# Side-chain chemistry at a nanobody interface with CutA

This site on CutA, a divalent-cation tolerance protein from Pseudomonadota, mixes charged, aromatic and aliphatic side chains across helices, strands and loops. A binder must cover the nonpolar surfaces while compensating the polar groups for the water they lose.

Target sequence: MKNNAERCWVAYSTVDSHGRATALAHRLVDEQLVACVNIVGPVESVYRWQGKVEQTKEWMLMMKCSESQCEELKRALPRLHGYEVPELILLPIADGHVPYLDWIAASGKGAGA

Starting nanobody (VHH): QVQLQESGGGLVQPGGSLRLSCAASGFPFSKYAMSWVRQAPGEGREWVSSIMKDPDYTYYADSVKGRFTIARDNVKNTLYLLMDSLKSDDTAVYYCARIDIRHFHPSSWGQGTQVTVSS

The two are predicted to dock like this:
């Protein structure tokens, strides 16, 4: 599979309140670290922590970014997120609607220029 | 053991200002992101503001943006909230909280300080 110009990615993270999710999403877009963010929630997170299974309410951030944005995002998100070990996973976009993928790819290269 | 002690609340008129402080001890304060949360009577808690380990990175709820300022002093292990242009909707108990690895727990909060805005 070939991209037209630059590979695009979906990235996921989670936070513990809708307000924090909204604030983080705006920061990420304002700093051009991602093309856009979808906020999904509330979700139920089930996980093992300190020897026991916990269940809590969180909000997911689904981010779309270009290849170059993903490298900067990996460096920046730990400073921006607040959790000691924040979730950040990246999935490559294998295929899609070309004009939409082109829009994502253009967002990280001085989009205002 | 983690200890958080809020202070600086009080009764104030609409349009007034207050500065809240949170003295932290029992943990390496500079290594944690911190938040202010508030709880009005009969309501759930509401996230107000957060500051990252790097104090240049701050966040605000829409309801307080432009009116409140969060700050930290990592030498004095103190978190601050400067509240300007206070309104009646800001009436609440304000808690400082440490942002832990995964989520907040009530046991990671201070005792709270009451802020009351009334004419």
């Amino acid at each position: 599979m070939k991209n037209n110009a630059e590979r695009c990615w979906v990235a996921y993270s989670t936070v513990d309140s809708h307000g924090r999710a909204t604030a983080l999403a705006h920061r990420l877009v304002d700093e051009q670290l991602v093309a856009c963010v979808n906020i999904v929630g509330p979700v139920e997170s089930v996980y093992r922590w300190q020897g026991k299974v916990e269940q809590t309410k969180e909000w997911m951030l689904m981010m779309k970014c270009s290849e170059s944005q993903c490298e900067e995002l990996k460096r920046a998100l730990p400073r921006l997120h607040g959790y000691e070990v924040p979730e950040l996973i990246l999935l490559p976009i294998a295929d899609g609607h070309v004009p939409y993928l082109d829009w994502i790819a253009a967002s990280g290269k001085g989009a205002g220029a | 053991q983690v200890q958080l002690q809020e202070s600086g609340g009080g009764l104030v008129q609409p349009g007034g200002s207050l500065r809240l402080s949170c003295a932290a001890s029992g943990f390496p304060f500079s290594k944690y992101a911190m938040s202010w949360v508030r709880q009005a009577p009969g309501e759930g808690r509401e996230w107000v503001s957060s500051i990252m380990k790097d104090p240049d990175y701050t966040y605000y709820a829409d309801s307080v943006k432009g009116r409140f300022t969060i700050a930290r002093d990592n030498v004095k292990n103190t978190l601050y909230l400067l509240m300007d242009s206070l309104k009646s909707d800001d009436t609440a108990v304000y808690y400082c909280a440490r942002i832990d690895i995964r989520h907040f727990h009530p046991s990671s909060w201070g005792q709270g300080t009451q802020v009351t805005v009334s004419s």

All structures and binding outcomes here are computed predictions, not measurements. Each round edits the template, the best design so far, and is compared with it. Numbering is sequential along each chain rather than by an antibody scheme, and residues are the binder's unless assigned to the target.

## CDR2 and CDR3 across the site

In round 1, the binder is altered by M52W and R102H. M52, in CDR2, rests on target R79, L80 and G82; R102, in CDR3, meets target Y47 and Y83 and forms a salt bridge with E58. The predicted grip is greatly loosened. No reliable pose emerges, so contacts cannot explain the loss.

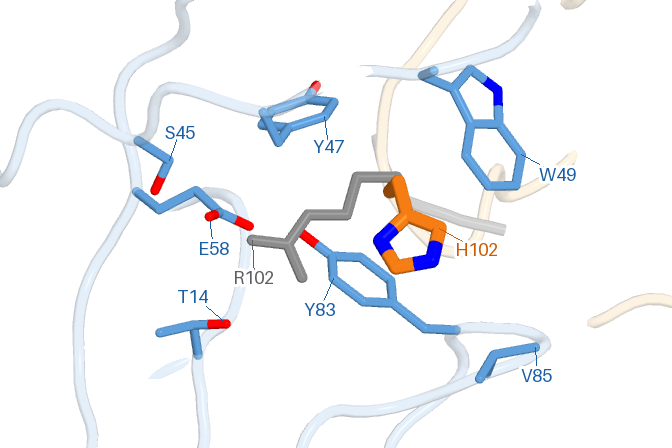
R102H laid onto the earlier pose, with the old side chain gray, the new orange, and target residues including Y47 and E58 blue. These views use one predicted model apiece and draw its polar contacts as dashes; the text follows the consensus of the predictions, so the two can differ.

Round 2 pairs Y32F, at a CDR1 residue grazing target E84, with Y59Q, at a CDR2 ring covering target A23, R27 and L80. The pair is expected to weaken binding. Glutamine keeps the hydrogen bond to the target's L80 backbone but packs only against A23, and T58 loses its bond to target R27. Reduced coverage of the helices is a likely cause.

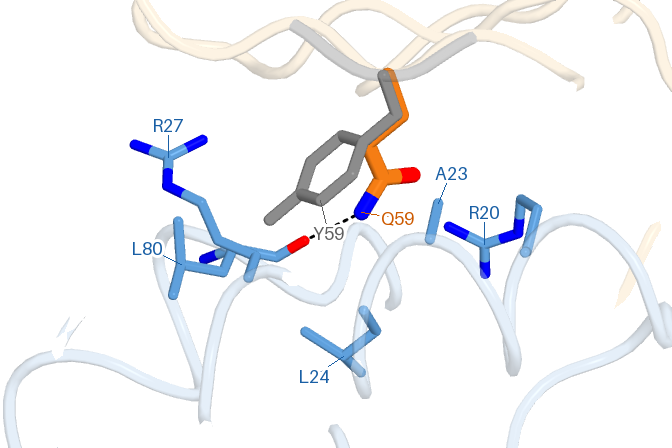
Y59Q beside target A23, R27 and L80.

Round 3 makes I99N and H103I in CDR3, where I99 lies against target G82 and Y83, and H103 hydrogen-bonds to target Y47 and E54. Here predicted binding stays roughly steady. N99 makes only glancing contacts, while I103 settles against target D16, perhaps offsetting the losses.

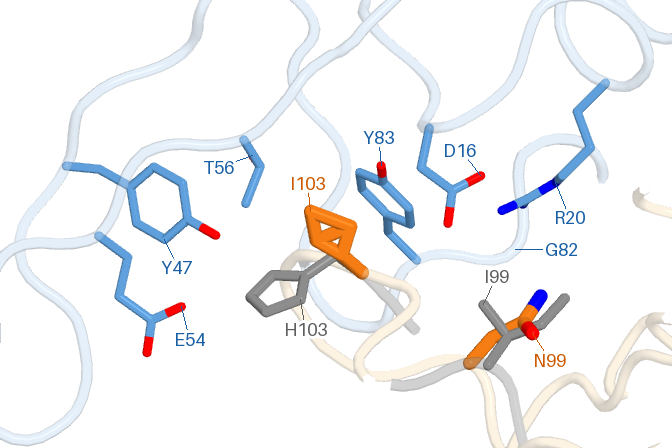
H103I and I99N among target D16, Y47, E54 and Y83.

In round 4, M52G removes the side chain lying on target R79, L80 and G82, and R102L removes the charge paired with target E58. The modelled grip is much looser. Lost packing or charge pairing may be responsible, but there is no dependable pose to inspect.

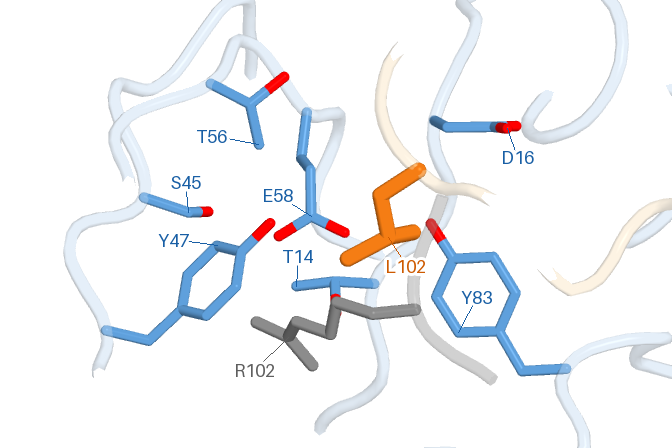
R102L laid onto the earlier pose, near target Y47, E58 and Y83.

## CDR3 against the strands and loops

Round 5 tests D100G, at a CDR3 aspartate that only brushes target Y83 and E84. The edit is expected to improve binding greatly, and it enters the template. Glycine makes little contact either, so the benefit is probably indirect: it may free the loop to settle differently and relieve repulsion from target E84.

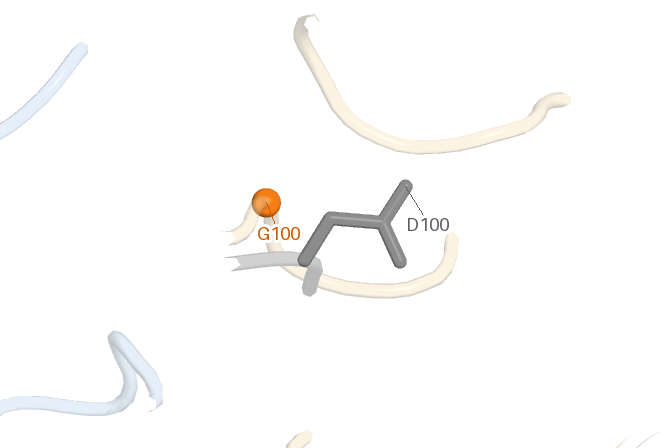
D100G, with no target residue close enough to be drawn.

Round 6 combines R102I and F104N. In the current template, R102 lies against target V85 and F104 skims target Y47. Here the edits raise predicted binding, and both are kept. I102 covers target W49 and V85, while N104 meets target D16 and Y83, bonding to the latter through its backbone. An aliphatic group plausibly suits the nonpolar patch, and an amide the more polar one.

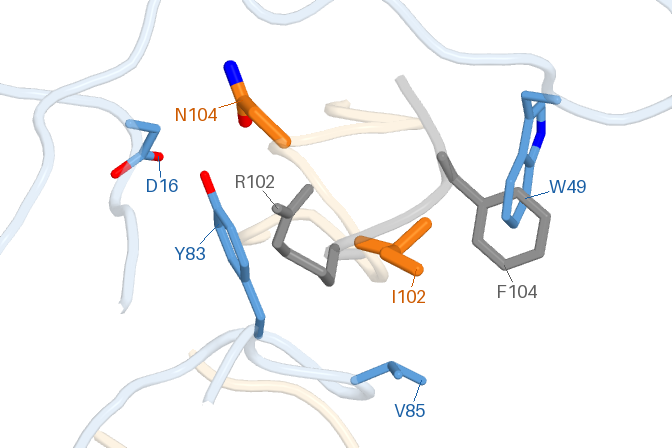
F104N and R102I near target D16, W49, Y83 and V85, with the old binder laid onto the new pose.

In round 7, the binder is altered by G100R, where glycine lightly touches target G82, Y83 and E84. Its predicted grip is sharply loosened. Arginine gains a salt bridge to target D16, but the backbone hydrogen bonds of H103 and N104 are rearranged, suggesting that the loop distorts to accommodate it.

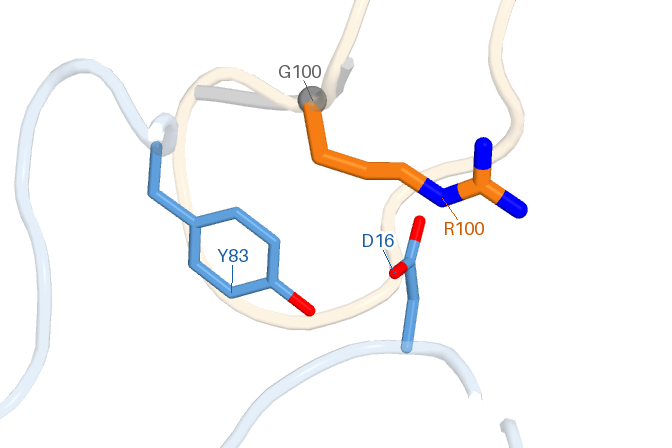
G100R beside target D16 and Y83.

Round 8 introduces T58Y, at a CDR2 residue whose backbone bonds to target R27, and N104F, against target D16 and Y83. These edits are expected to weaken binding. Y58 loses that bond; F104 gains backbone bonds to target Y47 and E58, but H103 loses its own to target Y47 and T56. The ring may gain contacts at its neighbour's expense.

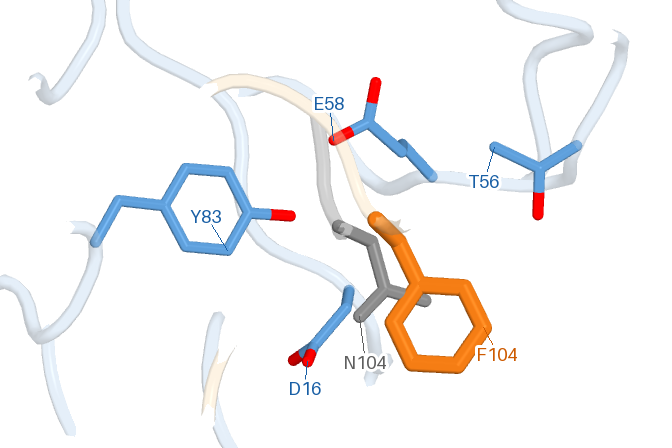
N104F among target D16, T56, E58 and Y83.

Round 9 makes I101Y, where isoleucine lies on target W49 and E84, and N104G, removing the side chain beside target D16 and Y83. Here computed binding rises, and both edits are carried forward. Y101 keeps the backbone pairing with target E84 and V85 and extends its packing to V85, while G104 retains the bond to target Y83. K53 also gains a salt bridge to target E84. Broader packing and a freer loop may both contribute.

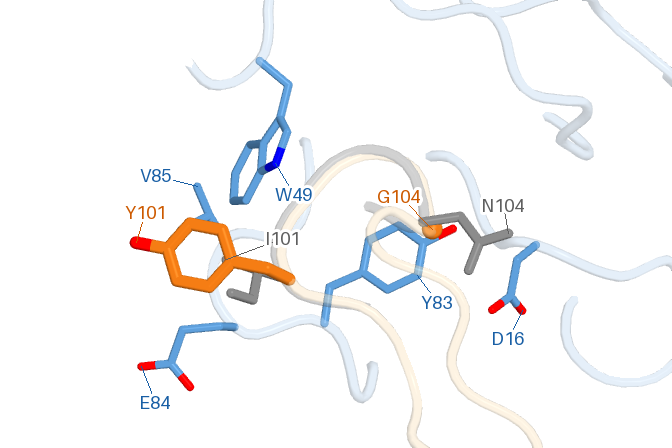
I101Y and N104G with target D16, W49, Y83, E84 and V85.

## Around target W49 and the G82–V85 loop

In round 10, the binder receives A33T, in CDR1 against target G82, and Y101L, on target W49, E84 and V85. Its modelled grip is loosened. T33 adds a hydrogen bond to target G82, but I99 loses its packing there and L101 no longer packs against target V85. The new bond apparently does not repay these losses.

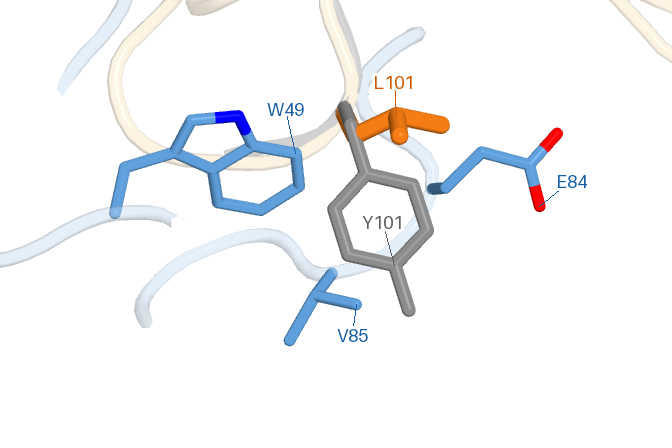
Y101L beside target W49, E84 and V85.

Round 11 applies M52S and I102N to residues covering target L80 and G82, and target W49 and V85, respectively. Weaker binding is expected. Both replacements make only slight contact, and the K53 salt bridge disappears. Small polar groups probably cover these nonpolar surfaces poorly.

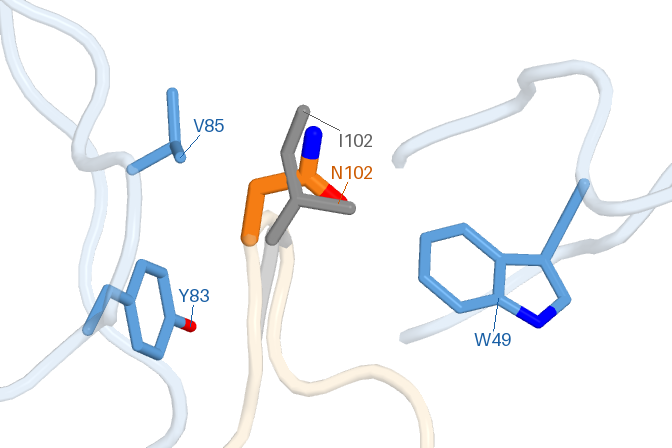
I102N near target W49, Y83 and V85.

Round 12 joins G100E, at the glycine skimming this loop, with Y101R, at the ring on target W49, E84 and V85. Here the edits lower predicted binding. E100 adds no contact, and R101 forms a salt bridge with target E84 as K53 loses its own. One charge pair seems merely to replace another, while packing against target V85 is lost.

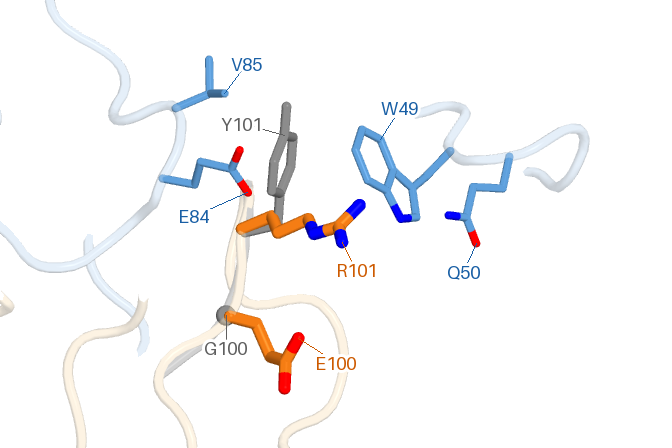
Y101R and G100E with target W49, E84 and V85.

In round 13, M52A shortens the side chain on target L80 and G82, and Y101K replaces the ring on target W49, E84 and V85. The predicted grip is greatly loosened. Lysine keeps the ring's partners, but alanine only grazes target R79 and the K53 bridge is lost. Reduced nonpolar burial at either position could be responsible.

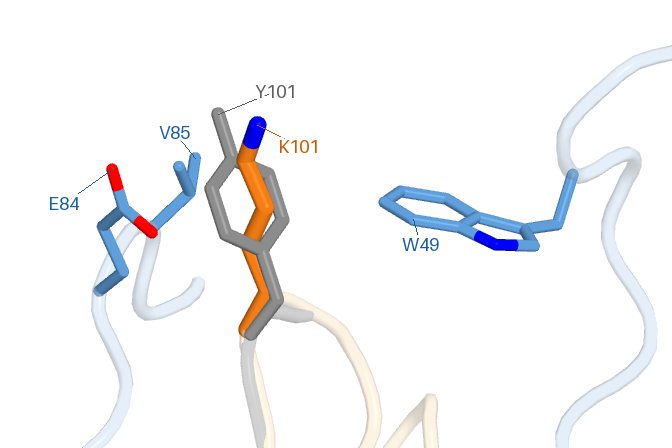
Y101K against target W49, E84 and V85.

## The helical face and the CDR3 loop

Round 14 makes S50T and Y57W in CDR2. S50 brushes target R20, while Y57 lies on target R79 and L80 and hydrogen-bonds to R79. The pair is expected to weaken binding. T50 remains peripheral, but W57 exchanges target R79 for R27, suggesting that the tyrosine's hydrogen bond is useful.

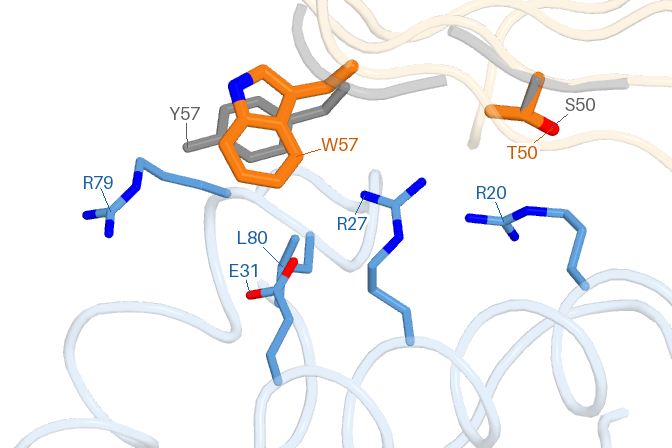
Y57W and S50T among target R20, R27, R79 and L80.

Round 15 combines Y101F, on target W49, E84 and V85, with G104Y, whose backbone bonds to target Y83. Here computed binding falls. F101 keeps the same partners, and Y104 adds contacts with target D16, T56 and E58, but H103 loses its hold on target S45 and T56. Bulk at 104 again appears to displace its neighbour.

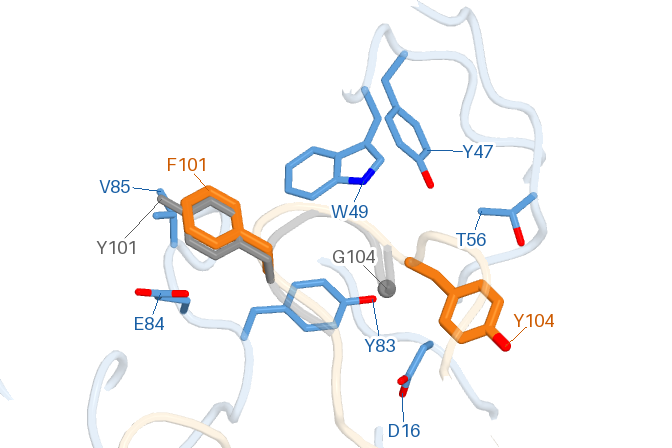
Y101F and G104Y near target D16, W49, T56 and V85.

In round 16, the binder is altered by G100W, beside target G82, Y83 and E84, and G104Y, at the backbone bond to target Y83. Its modelled grip is severely loosened. W100 gains no packing, Y104 bonds to target Y47 instead, and K53 and H103 lose contacts. The loop probably cannot hold its shape around these rings.

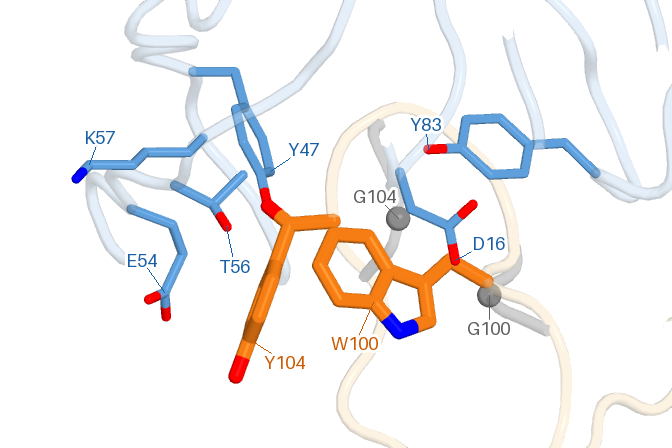
G104Y and G100W near target D16, Y47, T56 and Y83.

Round 17 tests I102F, on target W49 and V85. The edit is expected to leave binding about as it is, so the template keeps isoleucine. Phenylalanine preserves these contacts and also reaches target Y47, suggesting that either hydrophobic shape serves.

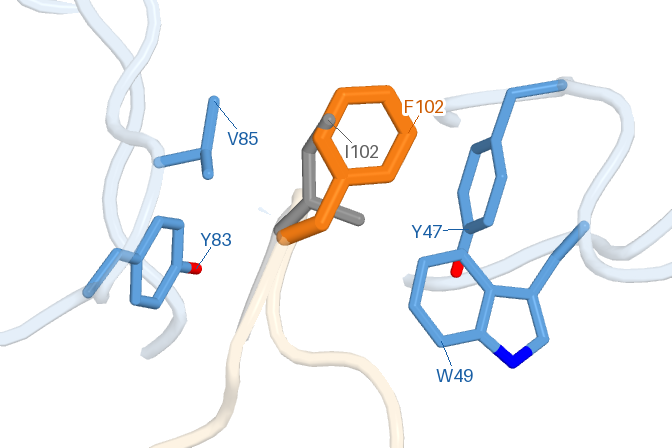
I102F beside target Y47, W49 and V85.

Round 18 pairs Y57M, on target R79 and L80, with I102P, on target W49 and V85. Here predicted binding drops steeply. M57 loses target R79; proline keeps its packing, but neighbouring Y101 loses its backbone pairing with target E84 and V85. Proline's constrained backbone may pull that segment out of register.

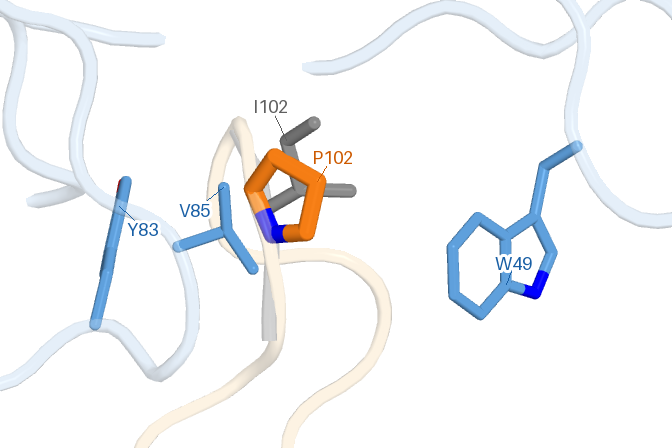
I102P beside target W49, Y83 and V85.

## What CutA wants from a binder

The best design is the round 9 template, which carries D100G, I101Y, R102I and F104G and is predicted to bind far better than the start.

Its sequence: QVQLQESGGGLVQPGGSLRLSCAASGFPFSKYAMSWVRQAPGEGREWVSSIMKDPDYTYYADSVKGRFTIARDNVKNTLYLLMDSLKSDDTAVYYCARIGYIHGHPSSWGQGTQVTVSS

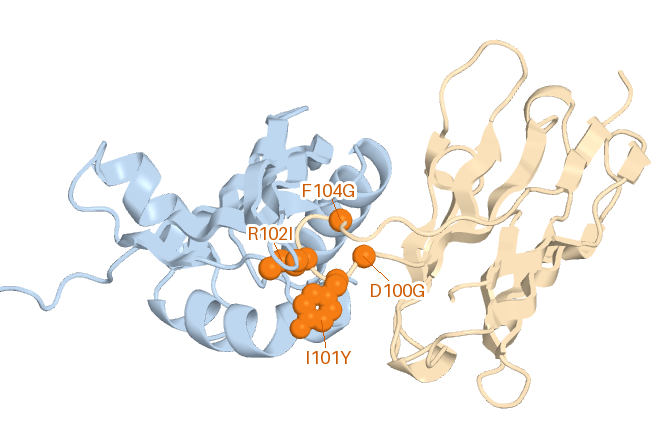
The final complex, with the target pale blue, the binder pale orange and side chains that differ from the start as orange spheres.

On the target's helices, the predictions favor broad aromatic and nonpolar coverage. Framework W47, never edited, rests on target G19, R20 and A23. Y59 covers target A23 and R27, Y57 bonds to target R79, and M52 lies on target L80 and G82. Variants that shrink or replace these CDR2 residues all fare worse, although each carries a second edit.

In CDR3, the predictions favor an aromatic residue at 101, its backbone paired with target E84 and V85, and isoleucine or phenylalanine at 102 against target W49 and V85. H103 and H105 engage the target's strands, while K53 pairs with target E84. Glycine at 100 is the best-supported preference, because single edits isolate it; the case for a small residue at 104 rests on paired edits.

The predictions disfavor bulk or charge at 100 and, less certainly, rings at 104 and proline or a small polar group at 102. An added salt bridge or hydrogen bond seems to offer little when it unsettles the contacts around it.